# Nanobody design against a Monosporascus BTB domain-containing protein

The target is a BTB domain-containing protein from Monosporascus, possibly a single domain of it. Its site combines a largely hydrophobic loop with a neighbouring helical surface.

Target sequence: MLSDSGADILRSGLLADVTVKCQDRHWELYKGIICPRCVFFLKGLTGPFANPDLLDLAIRWLYTGTMDCNDCDPFPVAKFVDLFVLADYLNIESLKTEILLRLRRTFEPSATRFQAKRAKVTGNGTAEKSLADDLFYVARVAYTNHSAPFTVLRQIALNFVANTRYLAACDSHFMSQAKDVPLFAADLFKLLMTND

Starting nanobody (VHH): EVQLVESGGGLVQAGGSLRLSCAASGRTFSKYNMGWFRQAPGKERTFVARIGYYGNPTYYADSVKGRFTISRDNAKNTVYLQMNSLKPEDTAIYYCAAAGYYDFDESNAYWGQGTQVTVSS

The predicted pose of the binder on its target:
């Protein structure tokens, strides 16, 4: 009885009662698993940039409760952010929660590493360029949308900078990126002014 | 509104290379996902490649992986498609497209007029 998995049910199309299309891909899905609200939004994915690879990850999440990234490990930050946007569009709250957890896990070790480096050295290495790109991708997406779910994404970006004791902000590459997301920079300075 | 203008198409022999460009004007270019699509004679328009607003992530159709590279230059408001090892099957009109991150509906996408690529055997 426990040998049946959501992945096997998805693969087989068992009990399928709706077909979902995205670009040139199709899924035979069961409404009992993907829930009626998601069916409505799934049928709205008609645009040229609706990404079937990200949709497949979201559908797998609905069937399995897991986000299997063995083929995409390490999972790039931008892909997590794009999947978060899709999950919000599809109204899949549990997937949004999982993505936020993974984003925190991605940024938290880097913040600790920056704090340790600050204690020993005065400068930054080349690793902060890619980390700054990742951070500003999170910030740009988070500040494009004013809804409540994106406020949490904003806080992940703000907390990272604050938790590095703003060491990331000392880099010229970081500062060149800040001009593209001025509201992030403003919120960061506001956080600095109110934080002990 | 975004206006998109493709260039760089032409006639090339199989195995050759071309670089397509798409110049964007209007709204802030950095707010859009950008991509390339193609339409072969008598066929529906199909996905080729897309790129996120700062140059990552990139996505490719299986038929072009390893041969085509999408890139963007936000300072020039331009997206590029480098096409190597071209095959006769790549013959199509190539279209540039743009849509916002939250714009999953077809009606919210912007399209260029297209540029012809012809690959002779």
């Amino acid at each position: 009885m426990l040998s049946d998995s959501g992945a096997d049910i998805l693969r087989s199309g068992l009990l399928a009662d709706v077909t979902v299309k995205c670009q040139d891909r199709h899924w035979e899905l069961y409404k009992g698993i993907i829930c009626p609200r998601c069916v409505f939004f799934l049928k709205g994915l008609t645009g040229p940039f609706a990404n079937p690879d990200l949709l497949d990850l979201a559908i797998r999440w609905l069937y399995t409760g897991t986000m299997d990234c063995n083929d995409c490990d390490p999972f790039p930050v931008a892909k997590f952010v794009d999947l978060f946007v899709l999950a919000d569009y599809l109204n899949i709250e549990s997937l949004k929660t999982e993505i936020l957890l993974r984003l925190r896990r991605t940024f938290e070790p880097s913040a600790t590493r920056f704090q340790a480096k600050r204690a020993k050295v005065t400068g930054n290495g080349t690793a902060e360029k890619s980390l700054a790109d990742d951070l500003f991708y999170v910030a740009r997406v988070a500040y494009t949308n004013h809804s409540a779910p994106f406020t949490v994404l904003r806080q992940i970006a703000l907390n990272f900078v604050a938790n590095t004791r703003y060491l990331a902000a000392c880099d010229s590459h970081f500062m060149s990126q800040a001009k593209d997301v001025p509201l992030f920079a403003a919120d960061l300075f506001k956080l600095l002014m109110t934080n002990d | 509104e975004v206006q998109l203008v493709e260039s760089g198409g032409g006639l090339v022999q199989a195995g050759g290379s071309l670089r397509l460009s798409c110049a964007a004007s209007g709204r802030t270019f950095s707010k859009y996902n950008m991509g390339w699509f193609r339409q072969a004679p008598g066929k529906e328009r199909t996905f080729v490649a897309r790129i996120g607003y700062y140059g990552n992530p990139t996505y490719y159709a299986d038929s072009v992986k390893g041969r085509f590279t999408i890139s963007r230059d936000n300072a020039k408001n331009t997206v590029y498609l480098q096409m190597n090892s071209l095959k006769p099957e790549d013959t199509a009109i190539y279209y540039c497209a743009a849509a916002g991150y939250y714009d999953f509906d077809e009606s919210n996408a912007y399209w260029g007029q297209g540029t012809q690529v012809t690959v002779s055997s």

All binding outcomes here are computed from structures that are themselves predicted, and nothing is measured. Numbering runs sequentially along each chain rather than following an antibody scheme.

Initially, binder Asn33, Phe37, Arg50, Ala97 and Ala99 surround target Phe49. In the binder's CDR3 loop, Phe104 bridges the target's loop and helix. Each step changes the baseline, meaning the best design so far.

## Step 1: Ser30Gln and Arg50Trp

In silico, serine 30 to glutamine with arginine 50 to tryptophan should lower affinity for the target. In the baseline, CDR1 Ser30 makes a backbone hydrogen bond to target Arg140, and CDR2 Arg50 lies against target Phe49. The variant has no reliable pose, so crowding by the rigid indole is only a possibility. Neither change is kept.

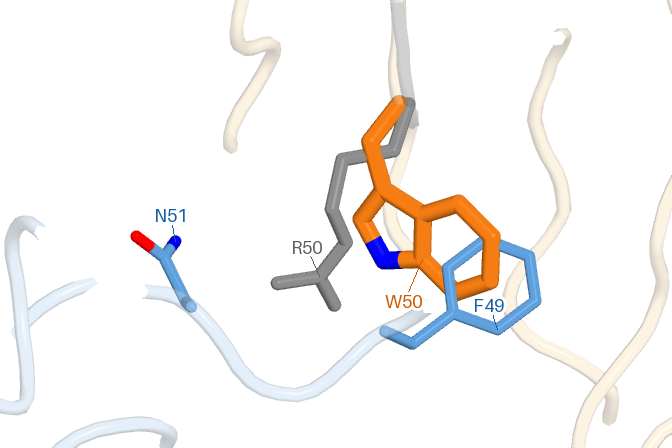
Arginine 50 (gray) to tryptophan (orange), overlaid on the baseline pose beside target Phe49 and Asn51 (blue). The close-ups each come from a single predicted structure, whose polar contacts are dashed; the discussion ignores those that don't recur across predictions.

## Step 2: Asn33Asp and Glu106Gln

With asparagine 33 to aspartate and glutamate 106 to glutamine, predicted recognition is poorer than in the baseline. CDR1 Asn33 originally touches target Phe49, while CDR3 Glu106 meets target Thr46 through packing and a backbone hydrogen bond. The variant cannot be placed confidently. Burying a charge beside a phenyl ring may be costly, and the baseline stands.

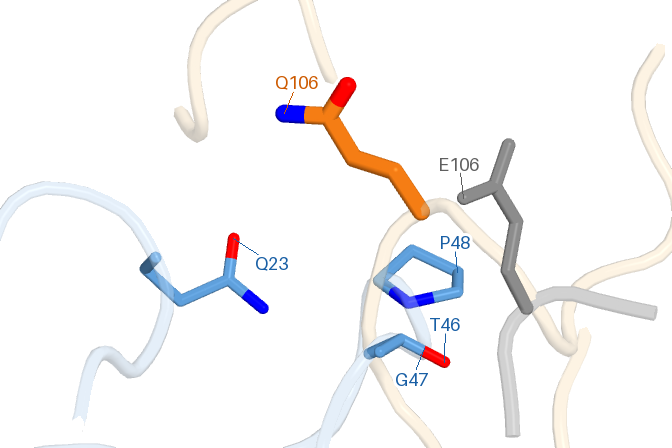
Glutamate 106 to glutamine, overlaid on the baseline pose near target Thr46, Gly47 and Pro48.

## Step 3: Asp105Leu and Glu106Ser

Following aspartate 105 to leucine and glutamate 106 to serine, the complex shows improved predicted binding. In CDR3, Asp105 only grazes the target loop, whereas Leu105 rests on target Tyr89, whose ring plausibly suits a hydrophobic partner. Ser106 gives up glutamate's hold on target Thr46.

Elsewhere, binder Tyr54 gains target Gln177, binder Asn33 loosens from target Phe49, and binder Phe104 loses its backbone bond to target Thr46. New packing and reduced negative charge may outweigh these losses. Both changes enter the baseline.

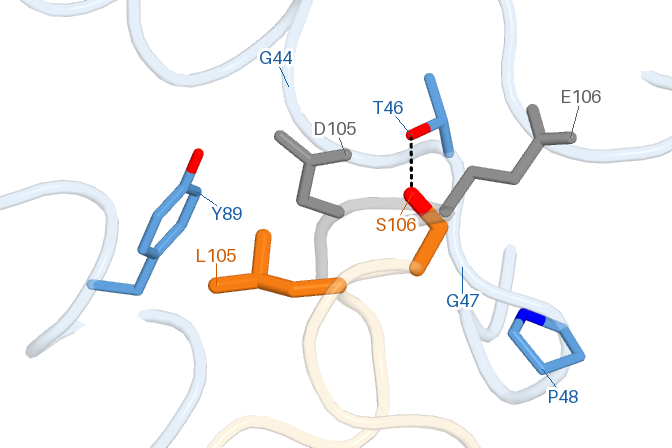
Aspartate 105 to leucine and glutamate 106 to serine, with target Thr46 and Tyr89.

## Step 4: Tyr53Trp and Tyr101Ser

Tyrosine 53 to tryptophan and tyrosine 101 to serine, placed in the baseline, shift predicted binding very unfavorably. CDR2 Tyr53 leans on target Arg140, and CDR3 Tyr101 spans target Val85, Thr144 and Phe150. No dependable pose emerges afterward. Serine seems too small to cover that patch, although the tryptophan could also contribute. Both are dropped.

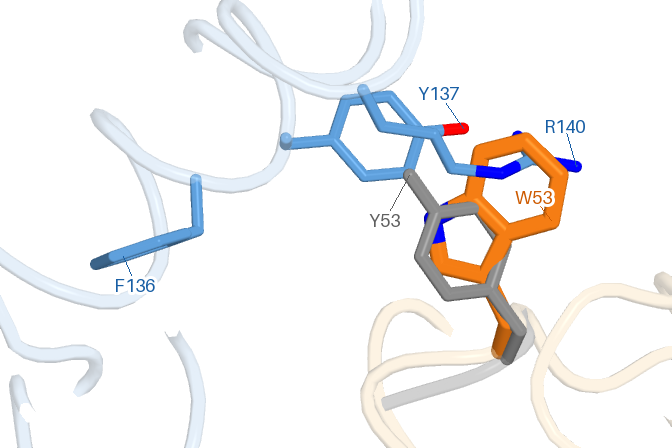
Tyrosine 53 to tryptophan, overlaid on the baseline pose near target Tyr137 and Arg140.

## Step 5: Tyr102Arg and Leu105Phe

The modelled interface for tyrosine 102 to arginine with leucine 105 to phenylalanine is likely worse than the baseline's. CDR3 Tyr102 contacts target Val85 and Tyr89 and hydrogen-bonds to target Asp88; arginine hardly engages that aspartate despite its opposite charge. Binder Phe105 spreads onto target Ala50, Val85 and Leu86, but binder Phe104 loses the latter two, suggesting that the adjacent rings compete. The baseline stays.

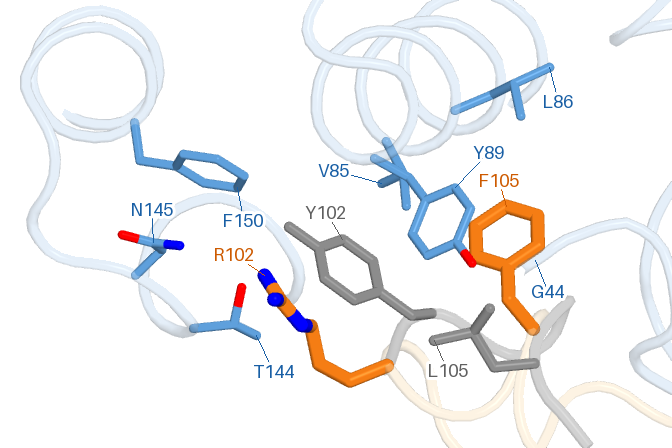
Leucine 105 to phenylalanine and tyrosine 102 to arginine, with target Val85, Leu86 and Tyr89.

## Step 6: Asn33Asp and Tyr102Glu

In silico, asparagine 33 to aspartate with tyrosine 102 to glutamate should lower affinity sharply. Binder Asn33 now merely brushes target Phe49, while binder Tyr102 holds the helix. The variant's placement is uncertain, but glutamate would remove ring packing and could repel target Asp88. Neither change is retained.

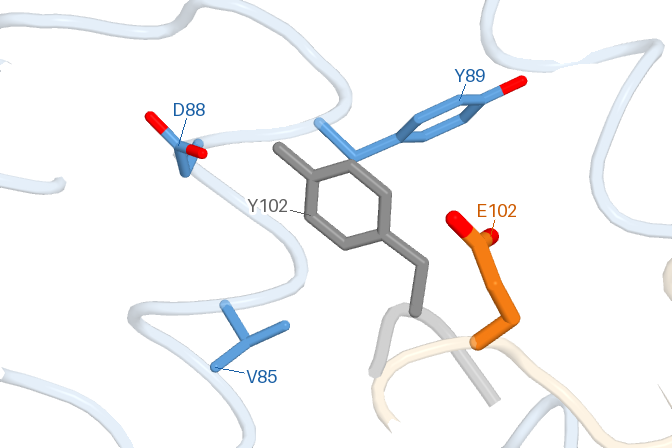
Tyrosine 102 to glutamate, overlaid on the baseline pose beside target Val85, Asp88 and Tyr89.

## Step 7: Met34Val and Tyr53Asp

With methionine 34 to valine and tyrosine 53 to aspartate, predicted recognition is far poorer. Aspartate might seem a good replacement for the ring against target Arg140, yet no convincing pose results. CDR1 Met34 scarcely reaches target Phe49, but this position usually faces the nanobody core, so valine could disturb loop support. The pair is discarded.

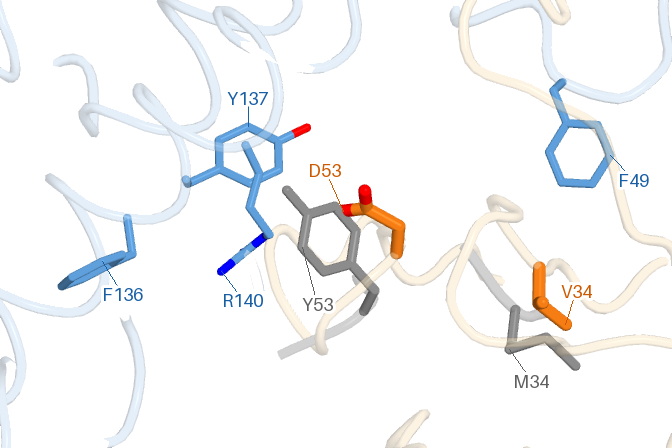
Tyrosine 53 to aspartate and methionine 34 to valine, with target Phe49 and Arg140.

## Step 8: Ala99Gly and Leu105Asp

Following alanine 99 to glycine and leucine 105 to aspartate, modelled binding is severely impaired. These CDR3 residues touch target Phe49 and Tyr89, respectively, in the baseline. The variant lacks a trustworthy pose, perhaps because both target rings lose a nonpolar partner and glycine loosens the loop. The baseline holds.

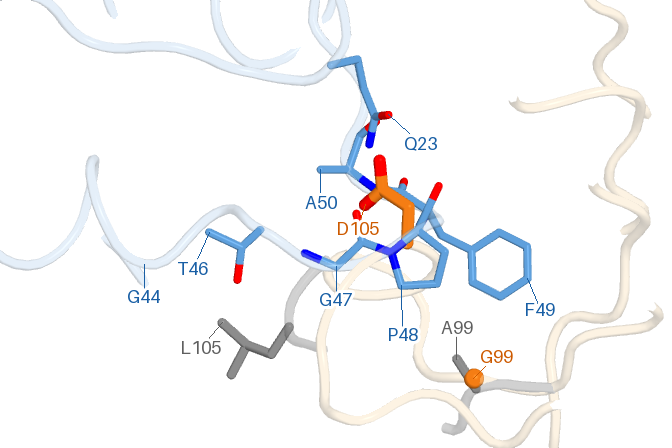
Leucine 105 to aspartate and alanine 99 to glycine, overlaid on the baseline pose near target Thr46 and Phe49.

## Step 9: Tyr32Ser and Leu105Asp

Tyrosine 32 to serine and leucine 105 to aspartate shift the baseline's predicted binding unfavorably. CDR1 position 32 has no stable target contact either way, while Asp105 leaves target Tyr89 and only skims the loop.

The pose moves: binder Asn33 regains target Phe49, binder Tyr101 trades target Thr144 for Asp82 and Val141, and CDR2 loses packing on target Arg140 and Gln177. This fits a useful role for Leu105 without isolating it. Neither change is kept.

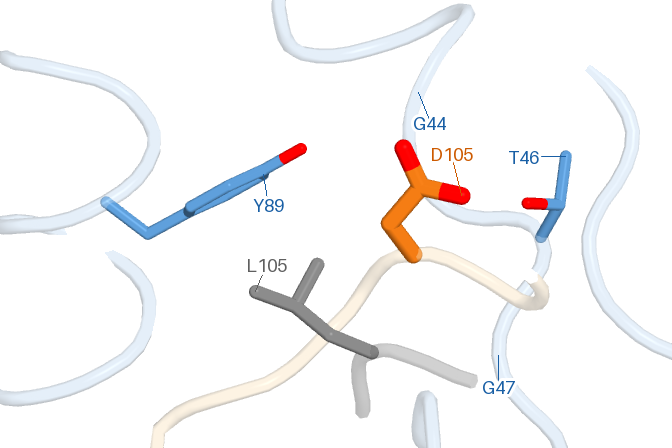
Leucine 105 to aspartate, with target Gly44, Thr46, Gly47 and Tyr89.

## Step 10: Asp103Glu and Phe104Tyr

The computed interface for aspartate 103 to glutamate with phenylalanine 104 to tyrosine is likely far worse than the baseline's. Binder Asp103 adjoins target Phe49. Binder Phe104 nestles among target Leu45, Ala50, Val85, Leu86 and Tyr89, with a backbone hydrogen bond to target Gly47. Although both changes are conservative, no reliable pose remains. The hydrophobic pocket may reject a hydroxyl, or the longer glutamate may fit poorly. Both are dropped.

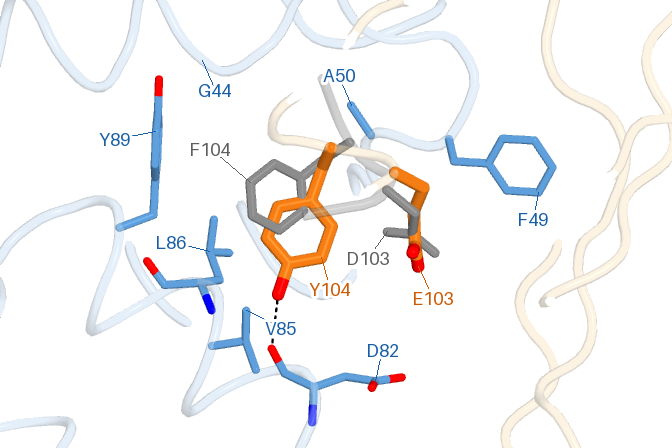
Phenylalanine 104 to tyrosine and aspartate 103 to glutamate, with target Phe49, Val85, Leu86 and Tyr89.

## Step 11: Tyr54Val and Tyr101Thr

In silico, tyrosine 54 to valine with tyrosine 101 to threonine should greatly lower affinity. CDR2 Tyr54 reaches target Phe136 and Gln177, while CDR3 Tyr101 covers target Val85, Thr144 and Phe150. Short, branched side chains probably cannot span those distances, though the variant's pose is unresolved. The baseline is unchanged.

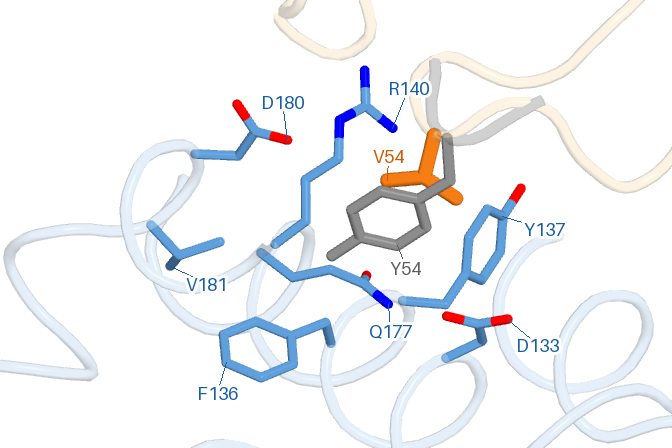
Tyrosine 54 to valine, overlaid on the baseline pose near target Phe136 and Gln177.

## Step 12: Tyr59Trp and Ser106Asn

With tyrosine 59 to tryptophan and serine 106 to asparagine, predicted recognition improves over the baseline. CDR2 position 59 exchanges a hydrogen bond to target Asp82 for packing against target Ala50, Asn51 and Pro52. Binder Asn106, like serine, only brushes the loop. The broad indole is therefore the likelier contributor, but it is not tested alone. Both changes carry forward.

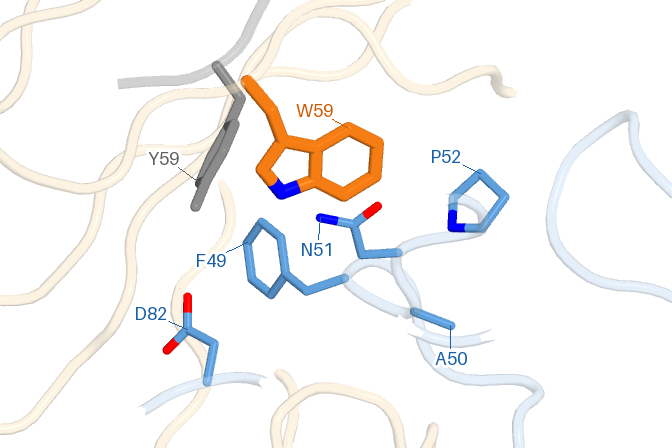
Tyrosine 59 to tryptophan, with target Ala50, Asn51, Pro52 and Asp82.

## Step 13: Met34Gly and Ala97Phe

Following methionine 34 to glycine and alanine 97 to phenylalanine, predicted binding is strongly impaired. At the base of CDR3, Ala97 touches target Phe49, whereas Phe97 meets target Pro48. Gly34 loses methionine's faint contact.

Target Phe49 swaps binder Phe37 for Asn33 and Phe104. Binder Phe47 gains target Gln23, but binder Phe104 loses target Ala50 and binder Ser30 loses a hydrogen bond to target Asp180. Added bulk, a weakened core or both may distort the fit. Neither change is retained.

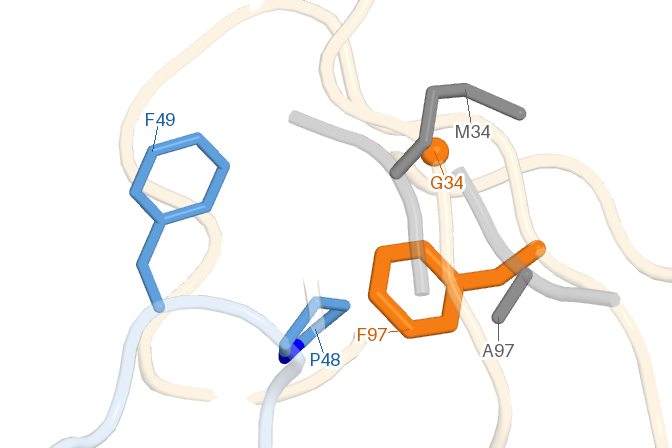
Alanine 97 to phenylalanine and methionine 34 to glycine, with target Pro48 and Phe49.

## Step 14: Tyr53Trp and Pro57Ser

Tyrosine 53 to tryptophan and proline 57 to serine, placed in the baseline, shift predicted binding favorably. Beforehand, binder Tyr53 contacts target Tyr137 and Arg140, and binder Pro57 contacts target Ala78, Asp82 and Tyr137. Neither CDR2 replacement touches the target consistently, so the contacts do not explain the gain. Both join the baseline. Tolerance of Trp53 here points toward Ser101 as the problem in step 4, although the backgrounds differ.

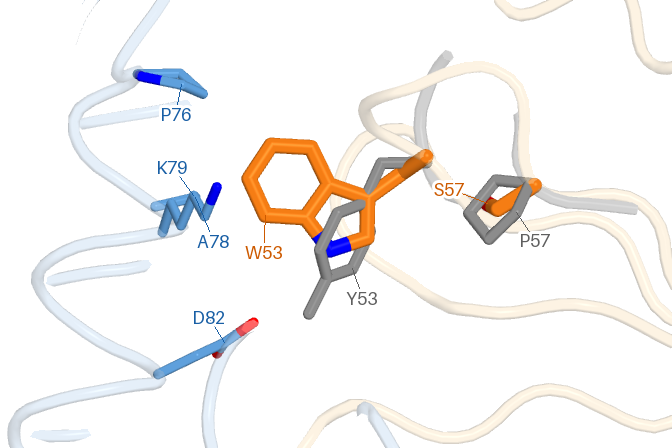
Tyrosine 53 to tryptophan and proline 57 to serine, with the old binder overlaid on the new pose near target Ala78 and Asp82.

## Step 15: Tyr54Arg and Phe104Thr

The modelled interface for tyrosine 54 to arginine with phenylalanine 104 to threonine is likely much worse. In this baseline, binder Tyr54 has no lasting contact, while binder Phe104 sits against target Leu45 and Ala50. The variant cannot be positioned reliably, plausibly because small, polar threonine cannot supply that hydrophobic packing. The pair is discarded.

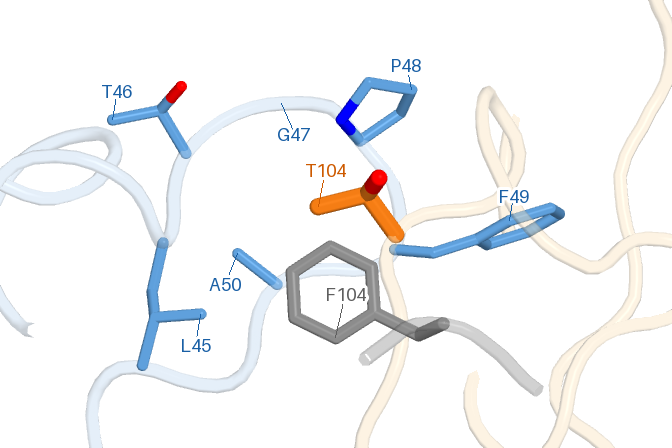
Phenylalanine 104 to threonine, overlaid on the baseline pose near target Leu45 and Ala50.

## Step 16: Trp59Lys and Tyr102Arg

In silico, tryptophan 59 to lysine with tyrosine 102 to arginine should lower affinity substantially. Binder Trp59 now rests on target Gln23, and binder Tyr102 on target Val85. No credible pose follows, and flexible, charged chains may be poor substitutes for flat rings against these uncharged partners. The baseline stands.

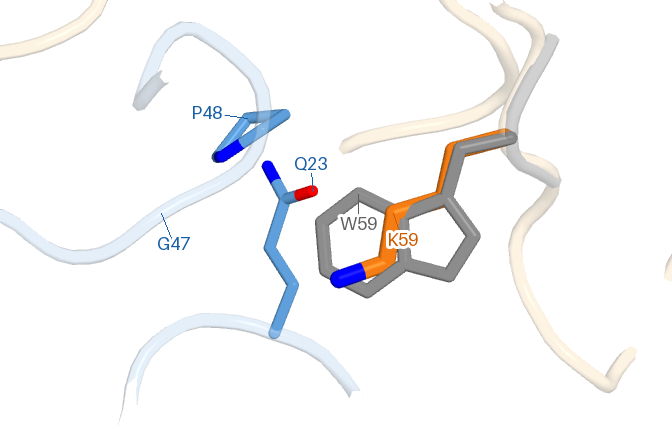
Tryptophan 59 to lysine, overlaid on the baseline pose near target Gln23, Gly47 and Pro48.

## Step 17: Asn33Ser and Tyr54Phe

With asparagine 33 to serine and tyrosine 54 to phenylalanine, predicted recognition is far poorer than in the baseline. Binder position 33 still just grazes target Phe49. Unlike the tyrosine, Phe54 engages target Phe136, Tyr137, Arg140 and Gln177, and the pose shifts. Binder Trp59 gains target Leu54, while binder Phe104 leaves target Leu45 and Ala50 for Leu54 and Asp82. The added contacts apparently cannot compensate for displacing that ring. Both changes are dropped.

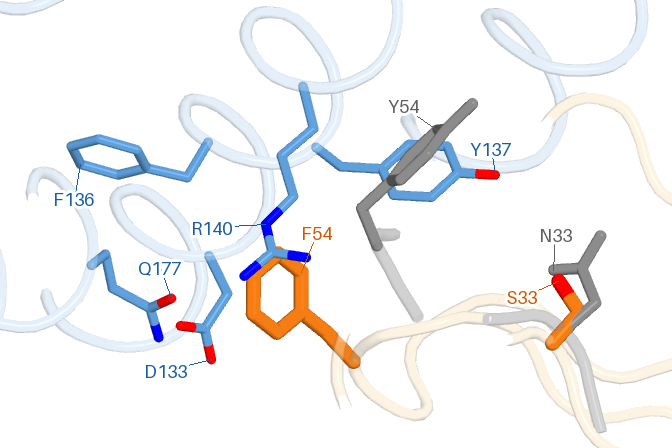
Tyrosine 54 to phenylalanine and asparagine 33 to serine, with the old binder overlaid on the new pose near target Phe136, Tyr137 and Arg140.

## The resulting design

The best design comes from step 14 and carries Trp53, Ser57, Trp59, Leu105 and Asn106. Its predicted binding is far better than the starting nanobody's, with moderate confidence in the modelled interface.

Final sequence: EVQLVESGGGLVQAGGSLRLSCAASGRTFSKYNMGWFRQAPGKERTFVARIGWYGNSTWYADSVKGRFTISRDNAKNTVYLQMNSLKPEDTAIYYCAAAGYYDFLNSNAYWGQGTQVTVSS

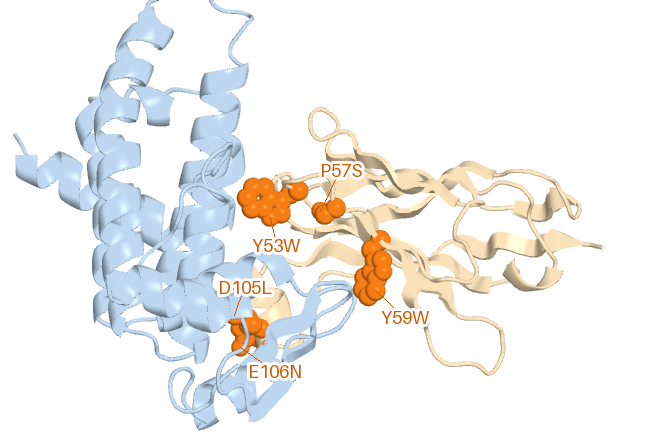
The final complex, with the target pale blue, the binder pale orange and side chains that differ from the start as orange spheres.

## What this target wants from a binder

The predictions favor enclosing target Phe49 with binder Phe37, Arg50 and small alanines at 97 and 99, with Phe37 also covering target Pro48. They favor hydrophobic packing from CDR3: Tyr102 on target Val85, Phe104 on target Leu45 and Ala50, and Leu105 on target Tyr89. In CDR2, they prefer a broad aromatic at 59, finally against target Gln23, and the unexplained Trp53 and Ser57 pair.

Because all changes come in pairs, single-position preferences remain inferences. The predictions favor binders that keep Met34 and Tyr101 and avoid charge at 59, 102 and 105, added polarity at 104, bulk at 97, and new contacts gained by displacing Phe104.